Nanobody design against a putative Se/S carrier protein-like domain

The target is a putative Se/S carrier protein-like domain-containing protein from Oscillospiraceae.

Target sequence: MMYYLLSFSSTHDGIATKMHLRNKFDFTILPTPREIHASCGISIRIHGEDIDSIIALLASLKLNSDRVQIYRIITENEKNVYEPIQKAPT

Starting nanobody, numbered sequentially along the chain: EVQLVESGGGLVQPGGSLRLSCTASGMTSTNGVIGWYRQAPGNQRELAATIKSNKQTIYADSVKGRFTISRDKNTVYLQMNSLKPEDTAVYYCHLVFLSSAALFYQYWGQGTQVTVSS

In silico complex, binder last:
């Protein structure tokens, strides 16, 4: 099963995102991995099947890439690698 | 290039019905999530309903049982029944899809006004 990680530039944005995910999506609160340089020490892991819907939610909340970063979690040799995903230029 | 074409908004009395439609033109694939977000004046844009290509749906609690979303390839319909004044908003079609190259694409429609008033 594929997972994604959301990291935040502020604790406020992390808490706001958590509130909007509640009762709509399954998620896990995790300490921000050390490989990710983020201001908020809390990250949110989500299921891969929900990524498109959660991106849409973040857009509706005006949580742009300066405030929320999204990573694909790739497990290799029993360790996690975090690959950033980016909005395509439009 | 992808374009979202919306239709179906209007003025209706409380208890009435409207059907919104949105077509995502310029795509060669039916993947992704298409849906409707709504924004009343002075409020944040909020989820109404979304549907994936596999037909999995998500509804806001405020519309469950009254709104039904359906999808035919890249065209999405929102049947809105038992409309209330609180449903008054601009309804925006929204498309998100993620490519295998770690890029996501996101498009918003221009919006269609729904007004529920006696």
């Amino acid at each position: 099963m594929m997972y994604y990680l959301l990291s935040f530039s502020s604790t406020h944005d992390g808490i706001a995102t958590k509130m909007h995910l509640r009762n709509k999506f399954d998620f896990t609160i995790l300490p921000t991995p050390r490989e990710i340089h983020a201001s908020c020490g809390i990250s949110i892991r989500i299921h891969g099947e929900d990524i498109d819907s959660i991106i849409a939610l973040l857009a509706s909340l005006k949580l742009n890439s300066d405030r929320v970063q999204i990573y694909r979690i790739i497990t290799e040799n029993e360790k996690n690698v975090y690959e950033p995903i980016q909005k395509a230029p439009t | 290039e992808v374009q979202l074409v919306e239709s179906g908004g209007g003025l209706v009395q409380p208890g009435g019905s409207l059907r919104l439609s949105c077509t995502a033109s310029g795509m060669t694939s039916t993947n992704g999530v298409i849906g409707w977000y709504r924004q009343a004046p002075g409020n944040q844009r909020e989820l109404a309903a979304t549907i994936k290509s596999n037909k999995q749906t998500i509804y806001a609690d405020s519309v469950k049982g009254r709104f039904t979303i359906s999808r035919d390839k890249n065209t999405v319909y929102l049947q809105m029944n038992s409309l209330k004044p609180e449903d008054t908003a601009v309804y925006y079609c929204h498309l998100v899809f993620l490519s295998s190259a770690a890029l996501f694409y996101q498009y918003w429609g221009q919006g269609t006004q729904v007004t529920v008033s006696s």

All structures and binding effects here are computed estimates that only experiments could confirm.

The first design swaps the binder's Leu103 to Tyr, in CDR3. Its predicted hold on the target is essentially unchanged. Leucine lies against Gln86 and Ala88 in the target's C-terminal loop, and the longer tyrosine keeps both and also reaches Pro89. The position appears to have room for a ring but little to gain from it, and the starting design remains the current lead.

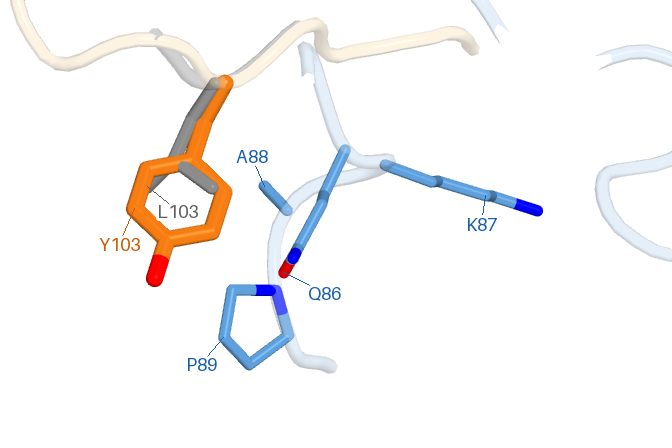
Leu103 to Tyr beside target Gln86, Lys87, Ala88 and Pro89, with the old side chain gray, the new one orange and target residues blue. These views use one predicted model apiece and draw its polar contacts as dashes; some don't hold up in repeat predictions, and the text doesn't count them.

The next design combines Ala102 to Ser, Phe104 to Ile and Tyr107 to Val, all in CDR3. In the model it looks like a worse binder than the current lead. Ser102 trades contact with target Ile85 for a hydrogen bond to Arg72. Ile104 keeps the backbone hydrogen bonds and touches target Ile55 and Ile85, but loses the ring's contacts with Gln86 and Lys87. Position 107 has no steady contact either way. This mixed exchange does not single out a cause, and the swaps are dropped.

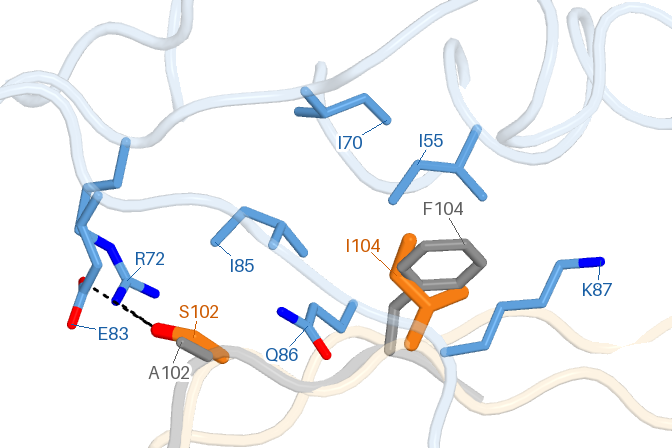
Phe104 to Ile and Ala102 to Ser, with target Ile55, Arg72, Ile85, Gln86 and Lys87.

Grafting Ile58 to Arg, Val96 to Pro and Tyr105 to Lys onto the current lead is predicted to loosen its grip greatly. The model cannot place this binder reliably. In the lead, Ile58 in CDR2 touches target Phe25, Val96 in CDR3 rests on the helix at Asp52, Ile55 and Ala56, and Tyr105 covers Ala88. Charges at two nonpolar contacts could be costly, as could proline's restriction of the backbone. None is kept.

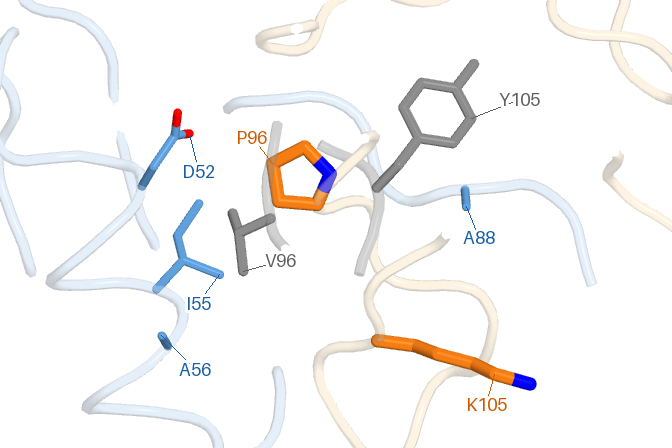
Val96 to Pro and Tyr105 to Lys, with target Asp52, Ile55, Ala56 and Ala88.

Against the current lead, a design with His94 to Met and Val96 to Tyr loses heavily on predicted affinity. No dependable complex emerges. Both original CDR3 residues touch Ala56 on the target's helix, where the partners lie close together. A tyrosine may be too bulky for the space valine fills, though the methionine could also contribute. The lead stands.

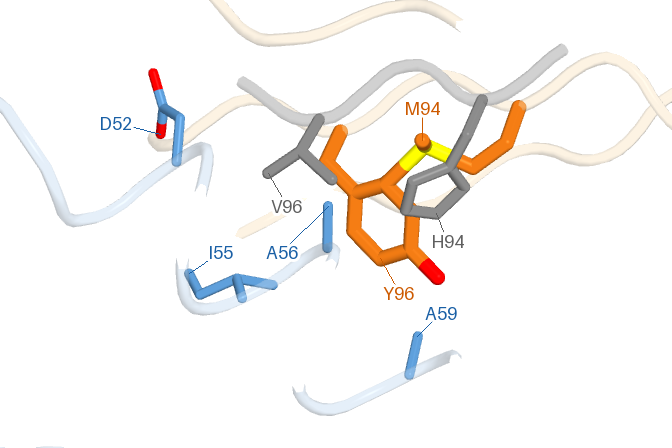
Val96 to Tyr and His94 to Met, facing target Asp52, Ile55, Ala56 and Ala59.

With Leu98 to Met, Ala101 to Ser and Leu103 to Arg in CDR3, the binder's predicted hold is stronger. Ala101 has no steady contact, whereas Ser101 touches target Met2 and Arg72 and hydrogen-bonds to Arg72 and, through its backbone, to Tyr4. Met98 keeps target Ile51 but gives up Tyr4, and Arg103 keeps Ala88 but gives up Gln86. The new polar contacts may outweigh these losses, although no swap is tested alone here. This design becomes the current lead.

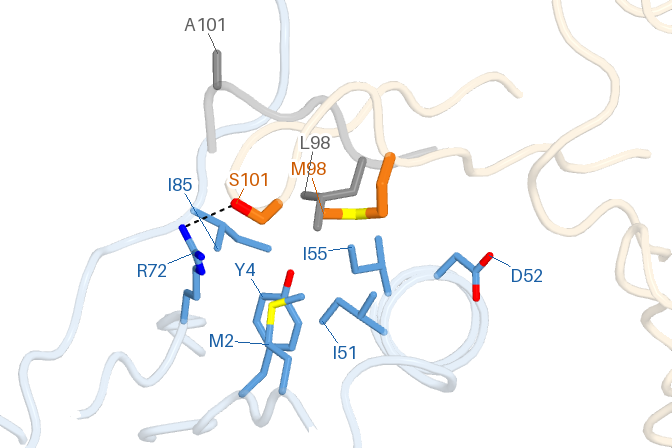
Leu98 to Met and Ala101 to Ser, among target Met2, Tyr4, Ile51 and Arg72.

The variant with Gly32 to Ser in CDR1 and Ala102 to Gly in CDR3 looks, by prediction, like a far worse binder than the current lead. Its position on the target is unresolved. In the lead, Gly32 grazes target Asp52, while Ala102 touches Glu83 and pairs its backbone with Gln86. Serine may crowd the first site, and glycine may make the paired segment too flexible. Both swaps are discarded.

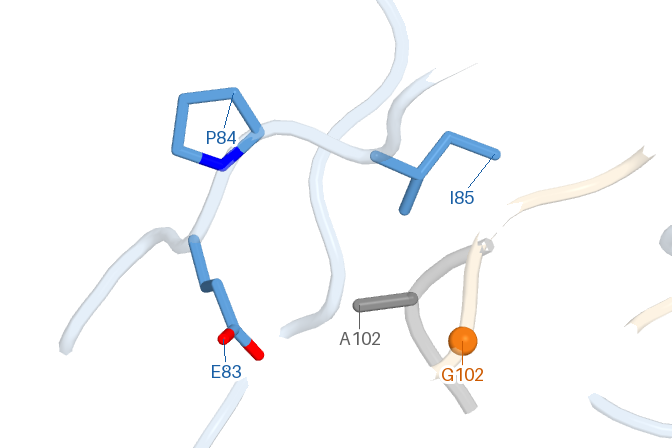
Ala102 to Gly, overlaid on the earlier pose near target Glu83, Pro84 and Ile85.

Grafting Met98 to Leu alone onto the current lead loosens its predicted grip. The restored leucine keeps target Ile51, regains Tyr4 and adds a backbone hydrogen bond to Asp52. However, the binder's Ser101 loses its contact with Met2 and its hydrogen bonds to Tyr4 and Arg72. Flexible, unbranched methionine may let the rest of CDR3 settle better, even though leucine has more contacts of its own. Met98 stays.

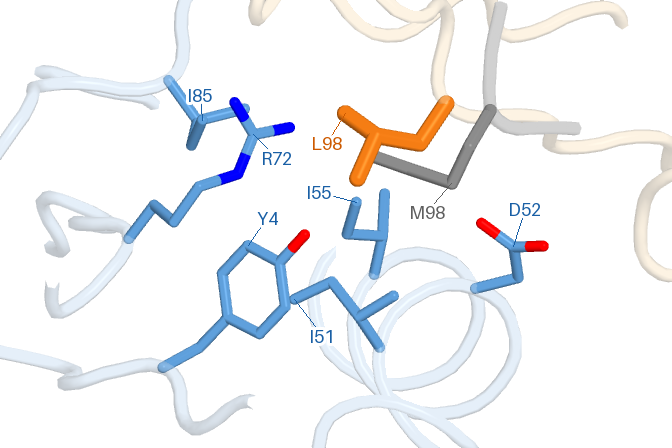
Met98 to Leu, surrounded by target Tyr4, Ile51, Asp52, Ile55, Arg72 and Ile85.

Against the current lead, the Lys52 to Leu variant wins on predicted affinity. This CDR2 lysine forms a salt bridge with target Asp52 and a hydrogen bond to the backbone of Glu49. Leucine instead rests against target Phe25 and Ser53, and the whole binder shifts. Its Val33 gains contact with target Ser53 and Ala56 and its Tyr37 hydrogen-bonds to the backbone of Ser60, while its Ile58 leaves Phe25 and its Tyr37 and His94 leave Ala56. Nonpolar contact in the new pose seems worth more than the salt bridge, and this becomes the current lead.

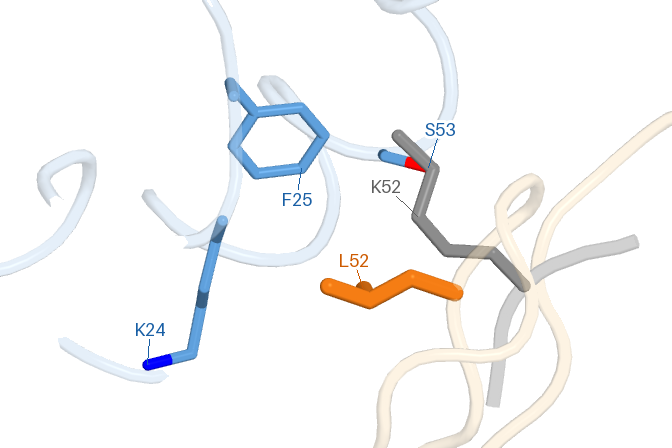
Lys52 to Leu near target Lys24, Phe25 and Ser53, with the old binder overlaid on the new pose.

With Asn54 to Leu in CDR2 and Phe97 to Ile in CDR3, the binder's computed hold is far weaker. The model finds no convincing way to dock it. Asn54 hydrogen-bonds to the backbone of target Lys24, which leucine's side chain cannot do, and Phe97 only brushes Asp52. These slender contacts do not by themselves explain so large a loss, and the lead is unchanged.

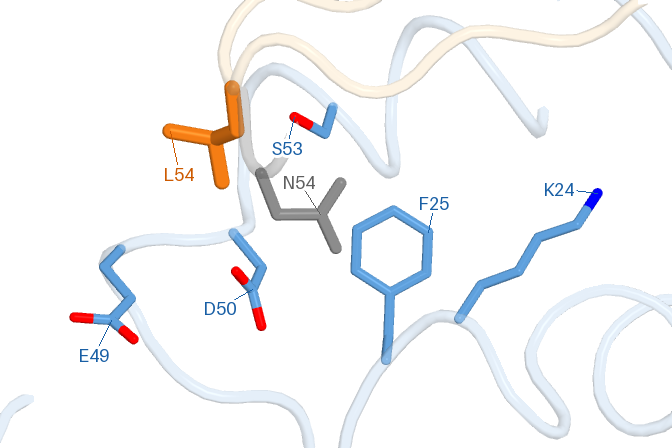
Asn54 to Leu, near target Lys24, Phe25, Glu49, Asp50 and Ser53.

The design with Arg103 to Leu and Phe104 to Leu looks in the model like a better binder than the current lead. Arg103 touches only target Ala88, while leucine spans Gln86, Lys87 and Ala88. Leu104 gives up the ring's contacts with Gln86 and Lys87 but keeps Ile55, Ile85 and the backbone hydrogen bonds to Gln86 and Ala88. Nearby, the binder's Val96, Met98 and Ala102 gain target Ala56, Tyr4 and Arg72, respectively. The two leucines may seat CDR3 more snugly, and both pass into the new current lead.

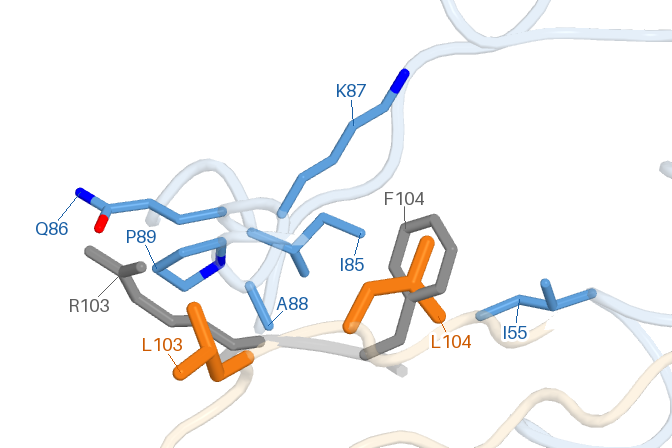
Phe104 to Leu and Arg103 to Leu, with target Ile55 and the stretch from Ile85 to Pro89.

Grafting Asn31 to Trp, Leu52 to Trp and Tyr105 to Asn onto the current lead is expected to loosen its grip sharply. No trustworthy binding mode is found. Asn31 in CDR1 only skims target Asp52, Leu52 fits against Phe25 and Ser53, and Tyr105 lies on Ala88. The tryptophans may overfill the space beside the helix, and asparagine offers less nonpolar surface than tyrosine. All are left behind.

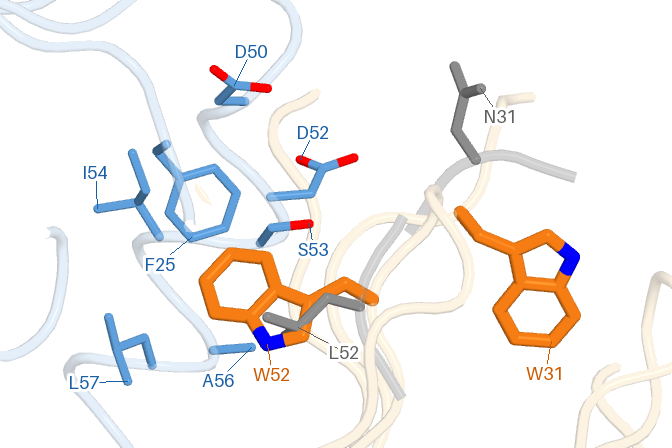
Leu52 to Trp and Asn31 to Trp, overlaid on the earlier pose by target Phe25, Asp52, Ser53 and Ala56.

Against the current lead, a design with Ser53 to Tyr, Ala102 to Gly and Leu103 to Phe loses by a wide margin on predicted affinity. The binder's Ser53, in CDR2, hydrogen-bonds to the target's Ser53 through both backbone and side chain, and tyrosine keeps only the backbone bond. Gly102 loses target Arg72, and Phe103 loses Lys87. The binder's Gly32 also drops its backbone bond to Asp52, and Met98 leaves Tyr4. The damage may be cumulative, and nothing is carried forward.

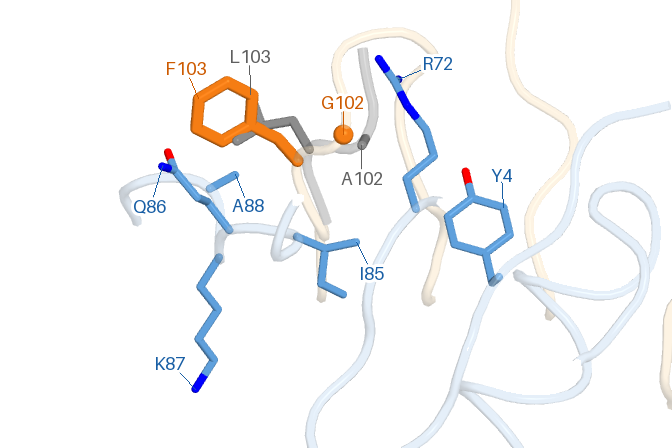
Leu103 to Phe and Ala102 to Gly, with target Tyr4, Arg72 and Ile85 through Ala88.

With Ser53 to Pro and Ile58 to Ala in CDR2, the binder's predicted hold is much weaker. The model does not settle on a bound arrangement. Proline has neither the hydroxyl nor the backbone NH that serine can offer the target's Ser53, and alanine is probably too short to keep isoleucine's present contact with target Lys24. Either loss could matter, and the lead keeps both residues.

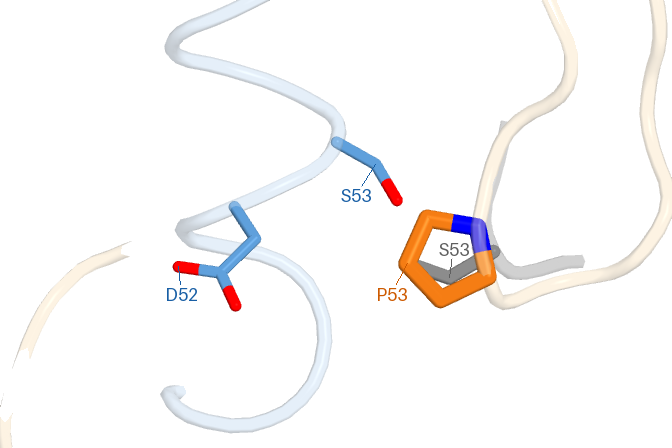
Ser53 to Pro in the binder, opposite target Asp52 and Ser53.

The Leu52 to Tyr and Val96 to Asn variant looks, as modelled, like a much worse binder than the current lead. Tyr52 keeps target Ser53 but loses Phe25. Polar Asn96 only glances off Ala56 and Ala59, whereas valine sits firmly on Ile55 and Ala56. The binder's Gly32 and Tyr37 also lose their hydrogen bonds to Asp52 and Ser60, suggesting a poorer fit along the whole helix. Neither swap is adopted.

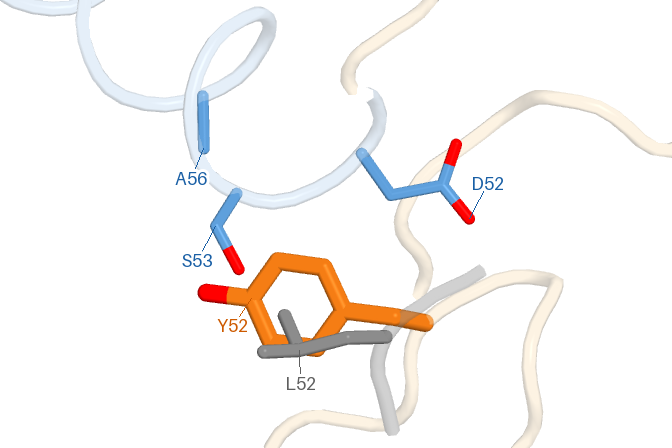
Leu52 to Tyr near target Asp52, Ser53 and Ala56, with the old binder overlaid on the new pose.

Grafting just Leu52 to Gln onto the current lead severely loosens its predicted grip. The binder can no longer be positioned with any certainty. Glutamine is close to leucine in size, but would bring a polar amide to the contact with target Phe25 and Ser53. It seems to provide neither leucine's nonpolar fit nor the charge that lysine pairs with Asp52 in the earlier pose. Leu52 stays.

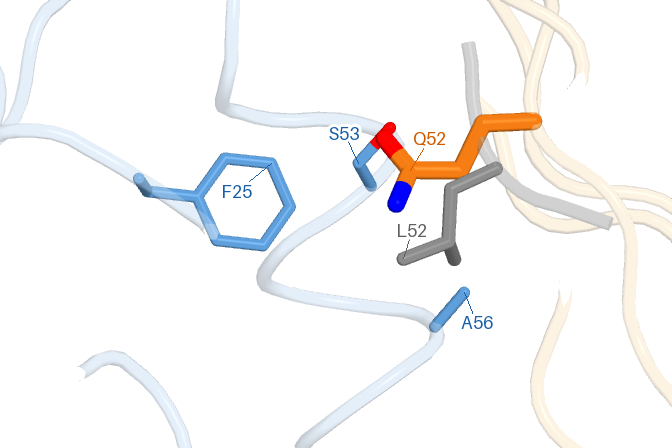
Leu52 to Gln, overlaid on the earlier pose beside target Phe25, Ser53 and Ala56.

Against the current lead, a design with Asn54 to Tyr, Phe97 to Tyr and Ser100 to Glu roughly ties on predicted affinity. Tyr54 loses the hydrogen bond to target Lys24 and makes no steady contact. Tyr97 brushes Asp52 as phenylalanine does, and Glu100 in CDR3 keeps the backbone bond to Arg72. The Asn54 bond therefore appears dispensable, so the earlier loss with Leu54 and Ile97 probably has another cause, perhaps removal of the ring at 97. The lead is retained.

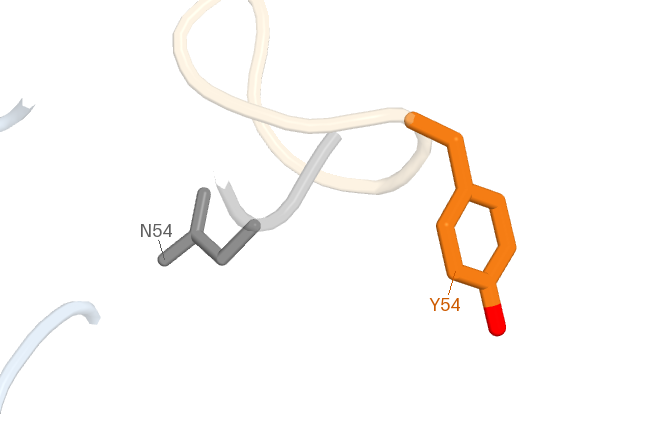
Asn54 to Tyr, with the old binder overlaid on the new pose and no target residue close enough to draw.

With Ser101 to Ala and Ala102 to Asn, the binder's predicted hold is about the same. In the current lead Ser101 only grazes target Arg72, and alanine does likewise. Asn102 keeps Arg72 and the backbone pairing with Gln86, and adds contact with Ile85 and hydrogen bonds to Glu83 and Pro84. These bonds may merely repay the cost of taking an amide out of water. The lead does not change.

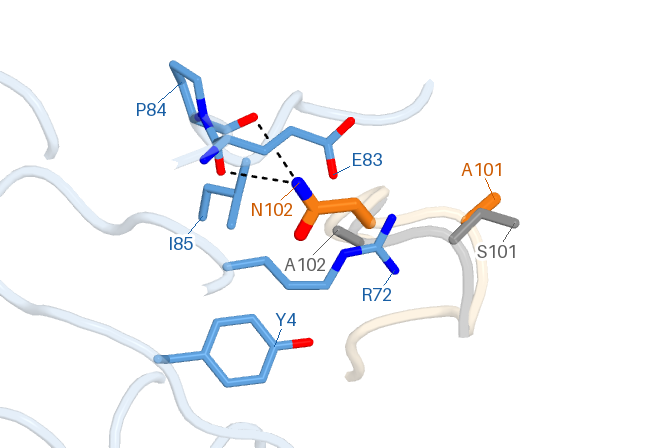
Ala102 to Asn and Ser101 to Ala, with target Tyr4, Arg72, Glu83, Pro84 and Ile85.

The best design overall carries Lys52 to Leu, Leu98 to Met, Ala101 to Ser and Phe104 to Leu, with position 103 back at leucine. It is predicted to bind far better than the start, with a confidently modelled interface.

Final sequence: EVQLVESGGGLVQPGGSLRLSCTASGMTSTNGVIGWYRQAPGNQRELAATILSNKQTIYADSVKGRFTISRDKNTVYLQMNSLKPEDTAVYYCHLVFMSSSALLYQYWGQGTQVTVSS

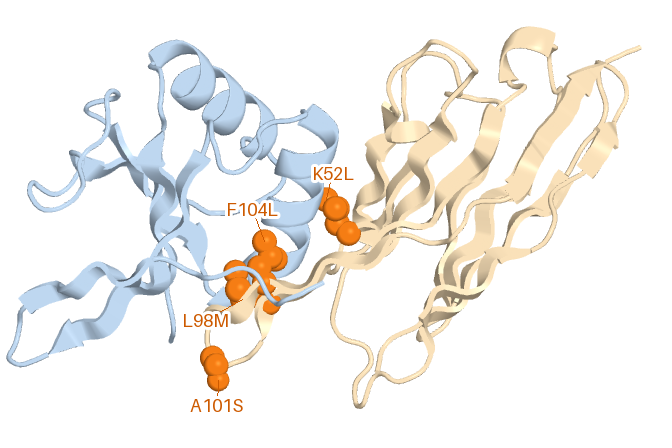
The final complex, with the target pale blue, the binder pale orange and side chains that differ from the start as orange spheres.

The predictions favor a binder that covers the target's helix from Ile51 to Ser60 with modestly sized nonpolar side chains and pairs its CDR3 backbone with target Gln86 and Ala88. Single swaps support the binder's Leu52, against Phe25 and Ser53, and its flexible Met98, against Tyr4, Ile51 and Ile85. Combined swaps point to valine at 96 over Ile55 and Ala56, serine at 53 for hydrogen bonding to the target's Ser53, and leucines at 103 and 104 along the C-terminal loop. Tyrosine is tolerated at binder positions 54, 97 and 103, and 100 and 101 allow some variation.

The predictions argue most directly against glutamine at 52. Large rings at 52, replacements for Ser53, Ile58, Val96 or Tyr105, and glycine at 102 also appear only in designs predicted to bind far worse, though always alongside other swaps. Extra contacts alone do not reliably help, and the predictions favor side chains that leave the rest of the binder well seated.